Engineer: The target is an archaeal HEPN domain-containing protein: MTSIGEHKKKIKEHLEEIEDAIDEGIEKKPITIGFHCSACSIQFLELYLHVINKISIGKIVKHDWFKKPKPEQKKEPLIERKLNVNFSKKQEIYDLIYKIEEERNILMYGKPVKNQIKEILNNFLKLKETFFGLFKNENVKI

The starting binder is a nanobody, numbered sequentially along its chain: DVQLQESGGGLVQAGGSLRLSCAASGSTSGLRMLGWWRQAPGKEREFVARITRFSGPELADSVKGRFTISIDSAENTLALQMNRLKPEDTAVYYCFALTSELYWGQGTQVTVSS

Predicted starting complex, target first:
């Protein structure tokens, strides 16, 4: 099975869990929503970078690389130090993943309110829209 | 499958208005987002406006205050009202729908003359 095929399988599983949690009521499983939105976002990025040959097969991207440095620490963001690549829509994608990671922590470890759950779902849908557009441009069907 | 059909494009002078429509038909269960992207000659396709299930309208910064996105009460038609049009709004405008897949319309040309 190719790395692309394994990414698609994982993405499908994450999407099914997110859709099921939405259908049950978004307040019922915030941990499930937070985990799968974060994990799926990383799978989208890994798949796209493989498709456009910007990372090798077997290279992984970790969700916790999306941690902004403190303003006083004049450092490159961790994701840029770990993964120095350029691609279409990069800033839009990274901005959404940063938001999803912060929202994930609230959902998984905090006491989320309904609007916070709506926010991660909205940001995840925007990310899905963006990646599905990019995948169509590369003739990749998810 | 979802089928999308755009209408309302055309030629307009700067400062003018157009209203684009997008009719969605087919398998629309699980529809999570509707919106518009555009592509100008020689440029990548760019986001214009969207409506998601979990939040109201969102517009790109370049069109905020000039464009409005809405869904007809019939739930089959997405609209984009474009006011105070500028030559840089010239593009092919594509309707999109997001379910388990991403569907695009064929596009409608908007040309804004100076």
């Amino acid at each position: 099975m190719t790395s692309i095929g394994e990414h698609k399988k994982k993405i499908k599983e994450h999407l099914e869990e997110i859709e099921d949690a939405i259908d049950e009521g978004i307040e019922k499983k915030p941990i499930t929503i937070g985990f799968h939105c974060s994990a799926c976002s990383i799978q989208f990025l890994e798949l796209y970078l493989h498709v456009i040959n910007k990372i090798s097969i077997g290279k992984i991207v970790k969700h916790d690389w999306f941690k902004k440095p403190k303003p006083e620490q004049k450092k490159e963001p961790l994701i840029e130090r770990k993964l120095n690549v350029n691609f279409s829509k990069k800033q839009e994608i990274y901005d959404l993943i940063y938001k999803i990671e912060e929202e994930r922590n609230i959902l998984m470890y905090g006491k989320p309110v309904k609007n916070q759950i709506k926010e991660i779902l909205n940001n995840f849908l925007k990310l899905k829209e963006t990646f599905f557009g990019l995948f169509k441009n590369e003739n990749v069907k998810i | 499958d979802v089928q999308l059909q755009e209408s309302g494009g055309g030629l307009v002078q700067a400062g003018g208005s157009l209203r684009l429509s997008c009719a969605a038909s087919g398998s629309t269960s699980g529809l999570r987002m509707l919106g518009w992207w555009r592509q100008a000659p020689g440029k990548e396709r760019e986001f214009v406006a969207r409506i998601t299930r979990f939040s109201g309208p969102e517009l790109a910064d370049s069109v905020k205050g000039r464009f409005t996105i809405s869904i007809d009460s019939a739930e089959n038609t997405l609209a984009l009202q474009m006011n105070r049009l500028k030559p840089e709004d010239t593009a092919v405008y594509y309707c999109f729908a997001l379910t388990s897949e991403l569907y695009w319309g064929q596009g409608t040309q908007v040309t804004v003359s100076s």

Analyst: All structures and outcomes here are computed predictions, with no experimental check.

Engineer: The first step is R32Y with S100R. In CDR1, R32 forms salt bridges with target E19 and D23 and rests against I22 and L125. In CDR3, S100 grazes target K128 and F132. Would this variant improve our hit?

Analyst: Yes, a predicted improvement, and it becomes the parent. Y32 only brushes target L125, but R100 pairs with target E19, and binder L31 settles against target I22, F124 and L125. Supplying the positive charge from CDR3 may free CDR1 to cover this hydrophobic patch.

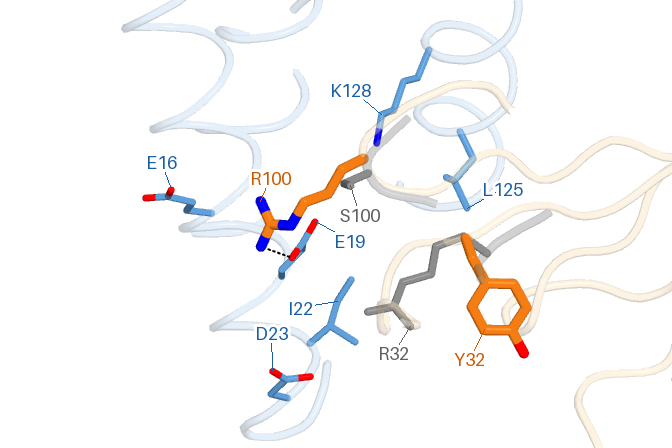
R32Y and S100R near target E19, I22, D23 and L125, with old side chains gray, new ones orange and target residues blue. Here and below, any dashes link polar atoms that lie close in one sampled model; the discussion ignores those that don't recur across predictions.

Engineer: Next come M33I and F54Y. M33 in CDR1 touches target L125, K126 and E129, while F54 in CDR2 covers target I22, K118, L121 and L125. Is predicted binding up, down or flat?

Analyst: Far down, so the parent stays. I33 keeps only target L125, and Y54 loses target I22. Binder L31 leaves its patch, though Y32 closes on target L125. Thinner packing may contribute, but neither substitution can be blamed alone.

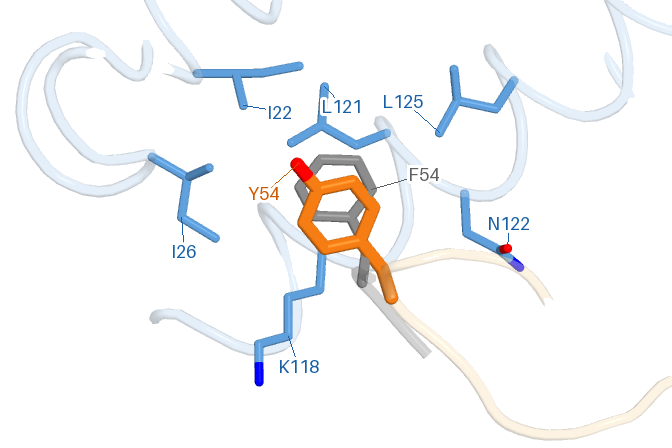
F54Y beside target I22, K118, L121 and L125.

Engineer: Now M33I comes with S55G in CDR2 and T99G in CDR3. M33 has those same three contacts, S55 hydrogen-bonds to target N122, and T99 makes a backbone hydrogen bond with target K128. Does this strengthen binding?

Analyst: Yes, it strengthens predicted binding, and all three carry forward. I33 again keeps only target L125, G55 scarcely reaches target N122, and G99 retains the backbone bond. L31 disengages again, while Y32 gains packing against target I22 and L125, and framework W37 against target K89. The glycines may let the loops settle more comfortably.

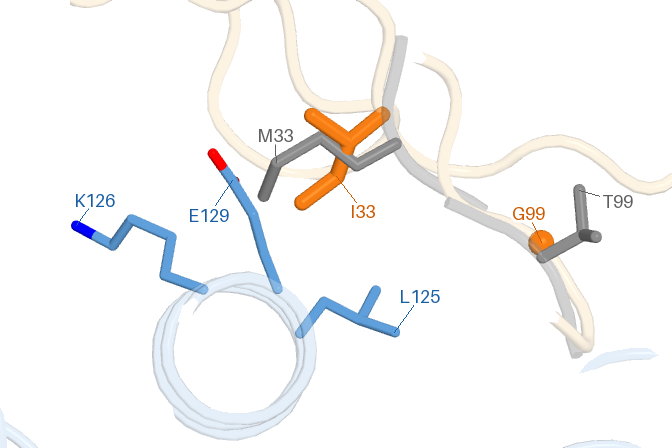
M33I and T99G with target L125, K126 and E129.

Engineer: What happens if we go with T52N, L98W and E101Q? T52 in CDR2 touches and hydrogen-bonds to target N122. In CDR3, L98 lies against target L125, K128 and E129, and E101 skims target F132 and K141.

Analyst: Predicted binding gets much weaker. N52 keeps the hydrogen bond without the packing, W98 trades target L125 for F132, and Q101 has no lasting contact. Y32 also leaves target L125, gaining a hydrogen bond to D23. Uncovering that leucine is one plausible cost.

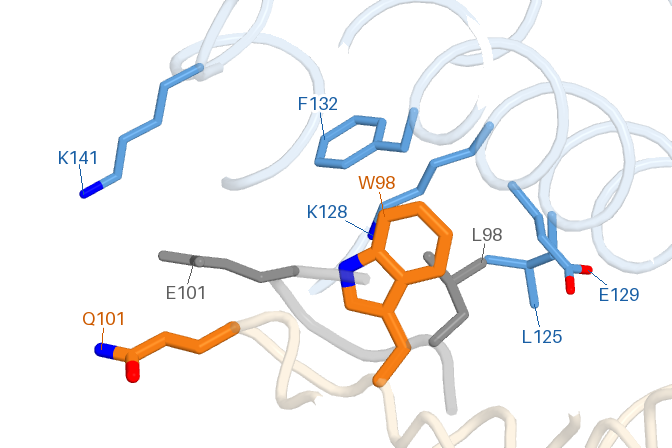
L98W and E101Q with target L125, K128, F132 and K141.

Engineer: Consider L31F, T52L and F54Y. L31 now has no steady contact, T52 bonds to target N122, and F54 covers target I22, I26, K118, L121 and L125. Does the set raise, lower or preserve binding?

Analyst: It raises predicted binding and gives the new parent. F31 stays off the target. L52 gives up the hydrogen bond but lies against target N122 and K126. Y54 loses target I22 and adds a backbone hydrogen bond with N122, while I33 reaches target K126. Leucine may suit that lysine's hydrocarbon stem, though its share isn't isolated. I33 and Y54, costly together earlier, now coexist, so context seems to matter.

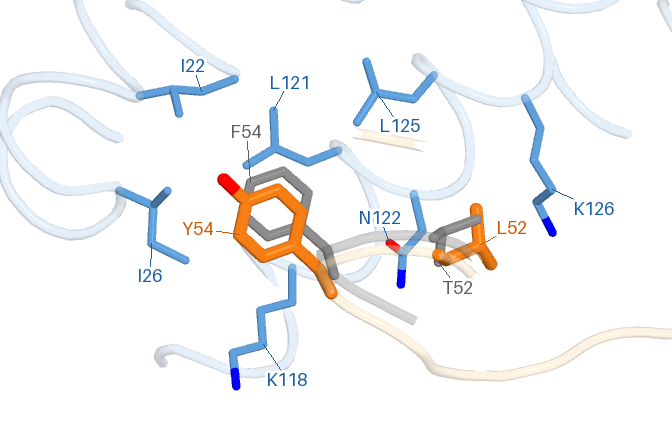
F54Y and T52L among target I26, K118, N122, L125 and K126.

Engineer: Assume the reversions Y32R, I33M and Y54F are introduced. Y32 touches target I22 and L125, I33 touches target L125 and K126, and Y54 covers target I26, K118, L121 and L125. Is binding predicted to drop?

Analyst: Yes, it is predicted to drop. R32 regains its salt bridges to target E19 and D23, M33 adds target E129, and F54 adds target I22. However, R100 loses its bridge to target E19, so the two arginines may compete. Extra contacts don't guarantee a better design.

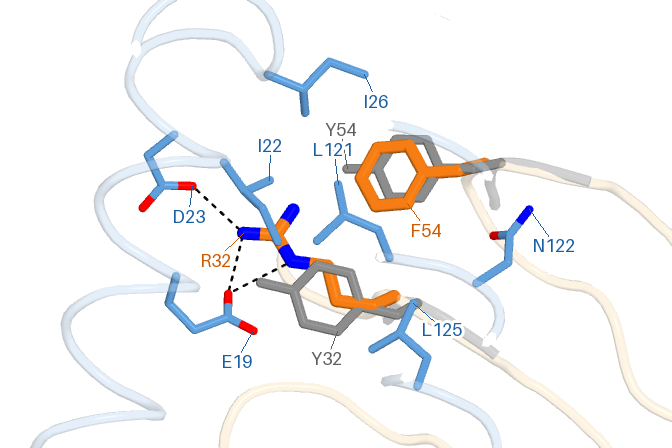
Y54F and Y32R near target E19, I22, D23 and L125.

Engineer: Take F96W and L102I in CDR3, where F96 leans on target E129 and L102 on target F132. Would swapping the parent for this variant improve our hit?

Analyst: No, a large predicted setback. W96 still meets target E129, but I102 loses target F132, and framework W37 and E44 lose target K89 and S88, respectively. The larger ring or the altered branching may disturb how this side sits.

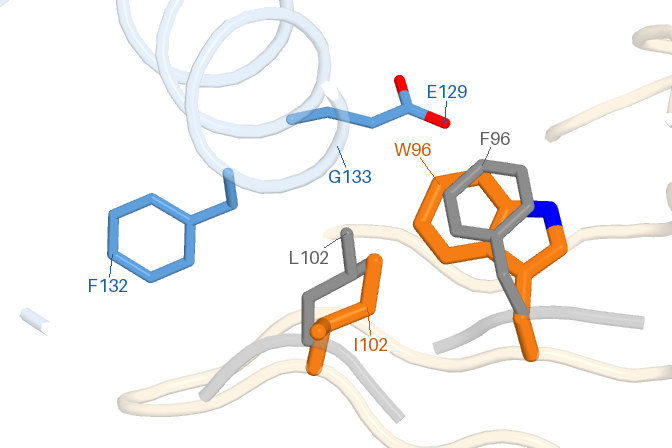
L102I and F96W beside target E129, F132 and G133.

Engineer: This step is F96V with R100H. F96 touches target E129, and R100 forms the salt bridge with target E19. Up, down or flat?

Analyst: Flat in the prediction, so the parent stays. V96 hardly reaches target E129, though I33 picks up that contact. H100 hydrogen-bonds to target E19 and makes a backbone bond with K128. These replacements may offset the lost ring and salt bridge.

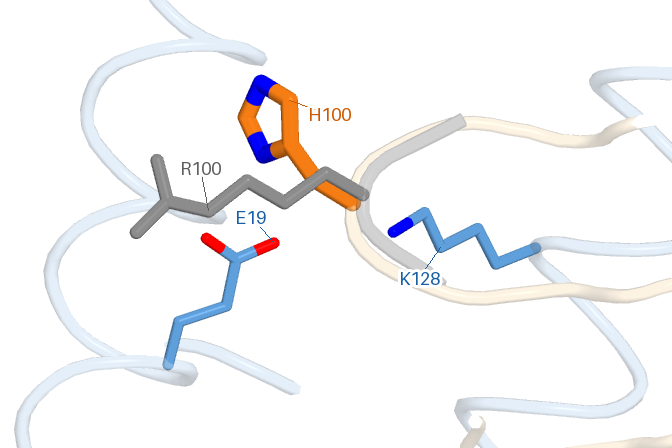
R100H with target E19 and K128.

Engineer: Does Y54F with R100S strengthen binding? Y54 covers the patch around target L121, and R100 pairs with target E19.

Analyst: No, predicted binding gets weaker. F54 keeps the tyrosine's contacts and adds target I22, while S100 offers target E19 only a hydrogen bond. W37 and E44 lose target K89 and S88. The missing charge pair may contribute, but histidine's tolerance there suggests that charge isn't the whole explanation.

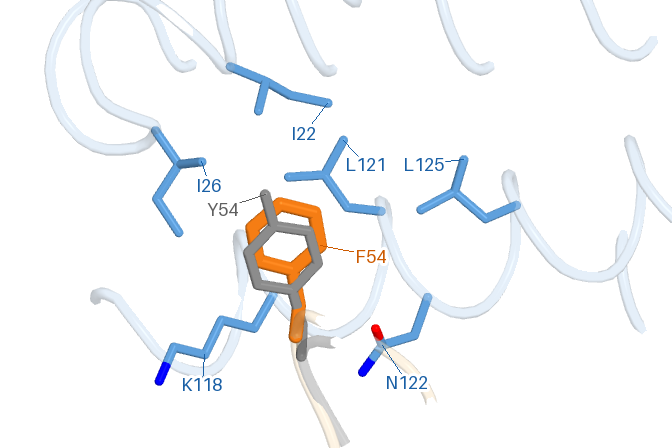
Y54F among target I22, I26, K118, L121 and L125.

Engineer: What happens with Y32M and L98Q? Y32 rests on target I22 and L125, and L98 on target L125, K128 and E129.

Analyst: Modelled binding gets much weaker. M32 keeps both contacts, while Q98 touches target K128 and hydrogen-bonds to the backbone of L125. Y54 loses target L125, and framework W104 loses target K136. R100 gains salt bridges to target D20 and D23, which apparently cannot make up for the lost packing.

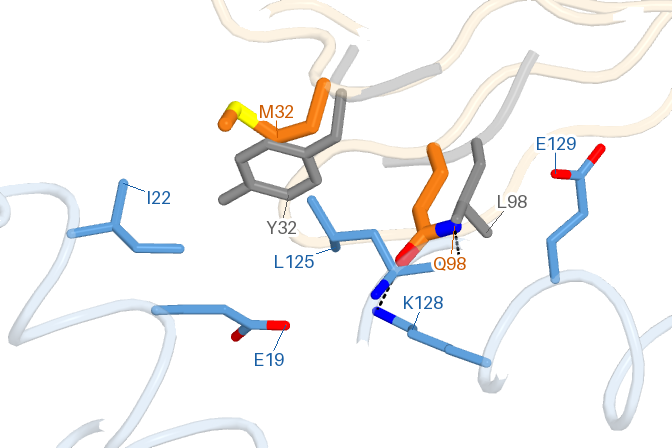
L98Q and Y32M with target I22, L125, K128 and E129.

Engineer: Consider Y32S and R100S, replacing the ring on target I22 and L125 and the partner of target E19. Does that raise, lower or preserve binding?

Analyst: It lowers predicted binding sharply. S32 keeps only target L125, S100 merely grazes target K128 and F132, and I33 loses target K126. Two short side chains probably leave the target's E19 and I22 region poorly covered.

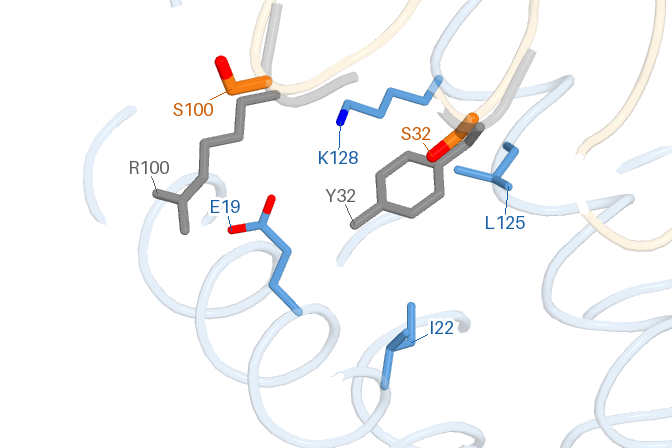
R100S and Y32S near target E19, I22, L125 and K128.

Engineer: Assume R50K, Y54H and L102F. R50 in CDR2 touches target K126 and forms a salt bridge with E129. Y54 covers the patch around target L121, and L102 meets target F132. Is binding predicted to drop?

Analyst: Yes, steeply. The binder has no reliable placement, so there are no new contacts to interpret. Lysine keeps the charge but may lack arginine's reach, although either other substitution could be responsible.

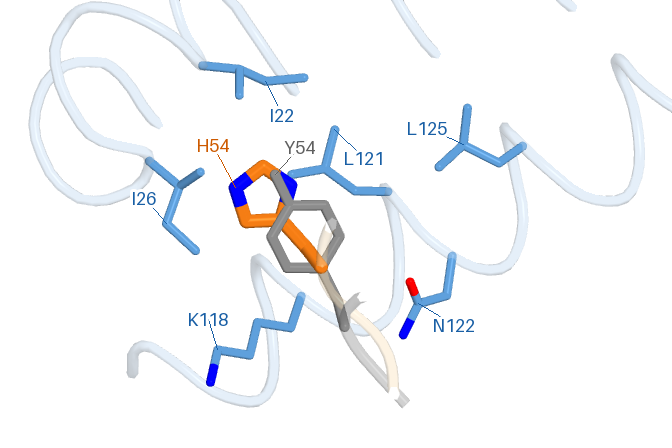
Y54H with target I26, K118, L121 and L125.

Engineer: Now R50K comes with L52D and L102Y. R50 pairs with target E129, L52 touches target N122 and K126, and L102 touches target F132. Would this improve on the parent?

Analyst: No, a large predicted setback, again with an uncertain pose. Aspartate removes a hydrophobic side chain and tyrosine adds bulk, but no contacts are available to separate those effects from the lysine's.

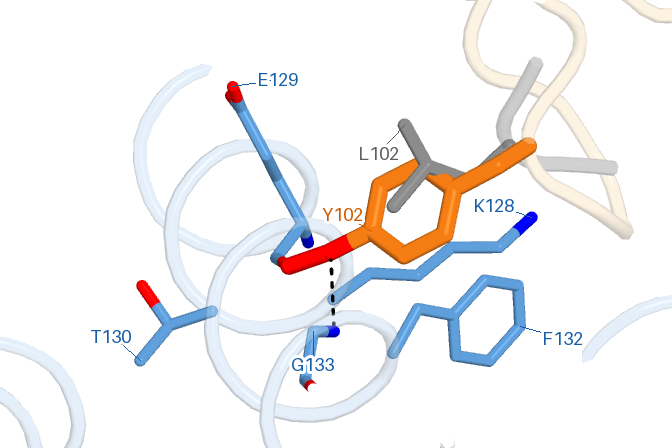
L102Y near target K128, E129, F132 and G133.

Engineer: Take Y32L, L98M and R100N. Y32 covers target I22 and L125, L98 spans target L125, K128 and E129, and R100 pairs with target E19. Up, down or flat?

Analyst: Far down in the prediction. L32 loses target I22, M98 keeps the leucine's partners, and N100 touches target E19 without a salt bridge. Framework R45 also comes close to target K136, a like charge. Several of these changes may add up.

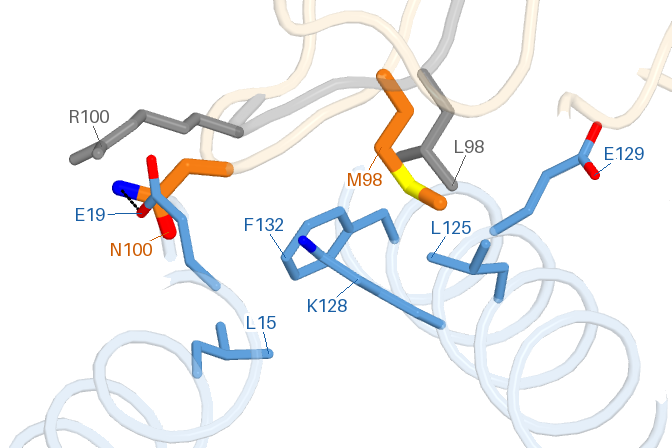
L98M and R100N with target E19, L125, K128 and E129.

Engineer: Do R50K, L98E and E101D strengthen binding? R50 and L98 both contact target E129, and E101 just brushes target F132.

Analyst: No, predicted binding gets much weaker, and no dependable pose emerges. E98 might be repelled by target E129, but that is inferred from the parent's geometry, and R50K is present too.

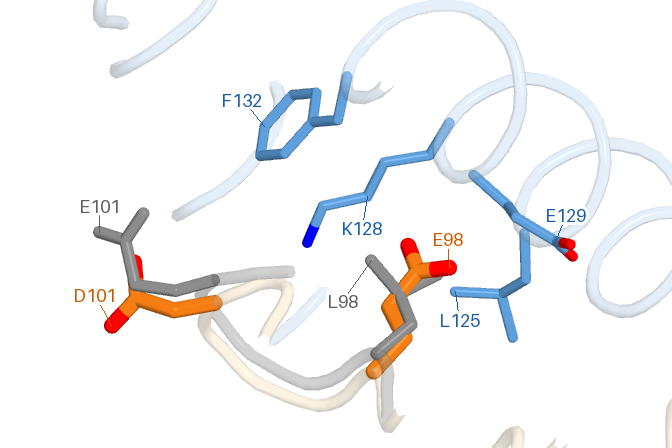
L98E and E101D laid onto the parent's pose, with target L125, K128, E129 and F132.

Engineer: What happens with L52N, Y54F and R100S? L52 lies against target N122 and K126, Y54 covers the patch around target L121, and R100 pairs with target E19.

Analyst: Predicted binding gets much weaker, and the placement is unresolved. Y54F and R100S without L52N give a smaller loss and a defined pose, which points to asparagine as the added cost, plausibly through lost hydrophobic packing.

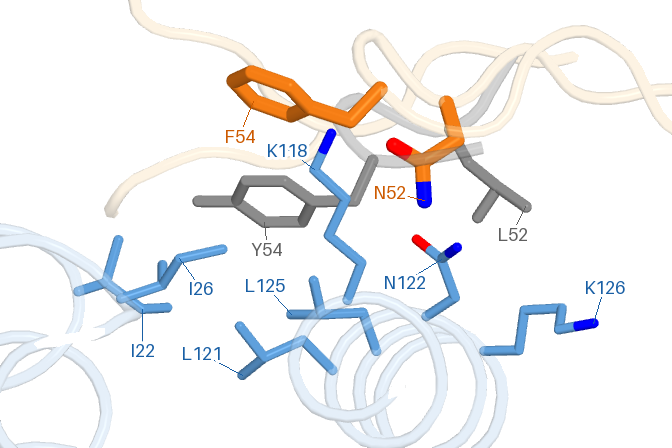
Y54F and L52N laid onto the parent's pose, with target L121, N122, L125 and K126.

Engineer: Which design is best overall?

Analyst: The parent from the fifth step, predicted to be far better than the start. It carries L31F, R32Y, M33I, T52L, F54Y, S55G, T99G and S100R: DVQLQESGGGLVQAGGSLRLSCAASGSTSGFYILGWWRQAPGKEREFVARILRYGGPELADSVKGRFTISIDSAENTLALQMNRLKPEDTAVYYCFALGRELYWGQGTQVTVSS

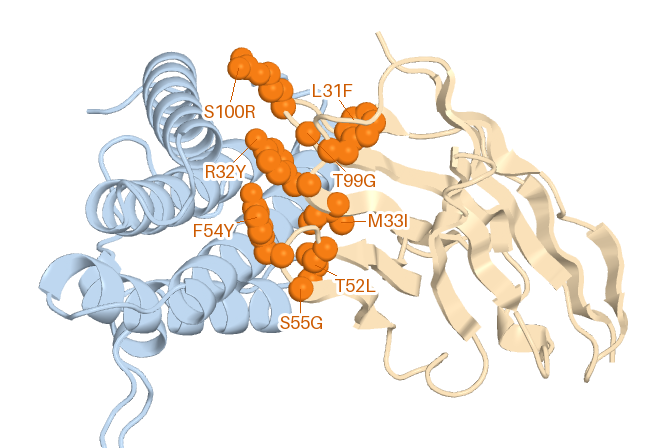
The whole final complex, with the target pale blue, the binder pale orange and side chains that differ from the start as orange spheres.

Engineer: What does this target want from a binder?

Analyst: The predictions favor hydrophobic cover over the helical surface around target L125, with aromatic rings at binder 32 and 54 and aliphatic side chains at 33, 52 and 98. Around that, they favor complementary charges: binder R100 with target E19, binder R50 with target E129, and binder E58 with target K126. G99 supplies a backbone bond to target K128, L102 meets target F132, and framework W37, E44, R45 and W104 extend the interface to target S88, K89 and K136.

Valine at binder 96 with histidine at 100 is tolerated. The predictions disfavor sets that make 52 or 98 more polar, shrink 32, enlarge 96 or 98, put serine or asparagine at 100, or replace R50 or L102. These substitutions come in groups, so most single-position preferences remain inferences.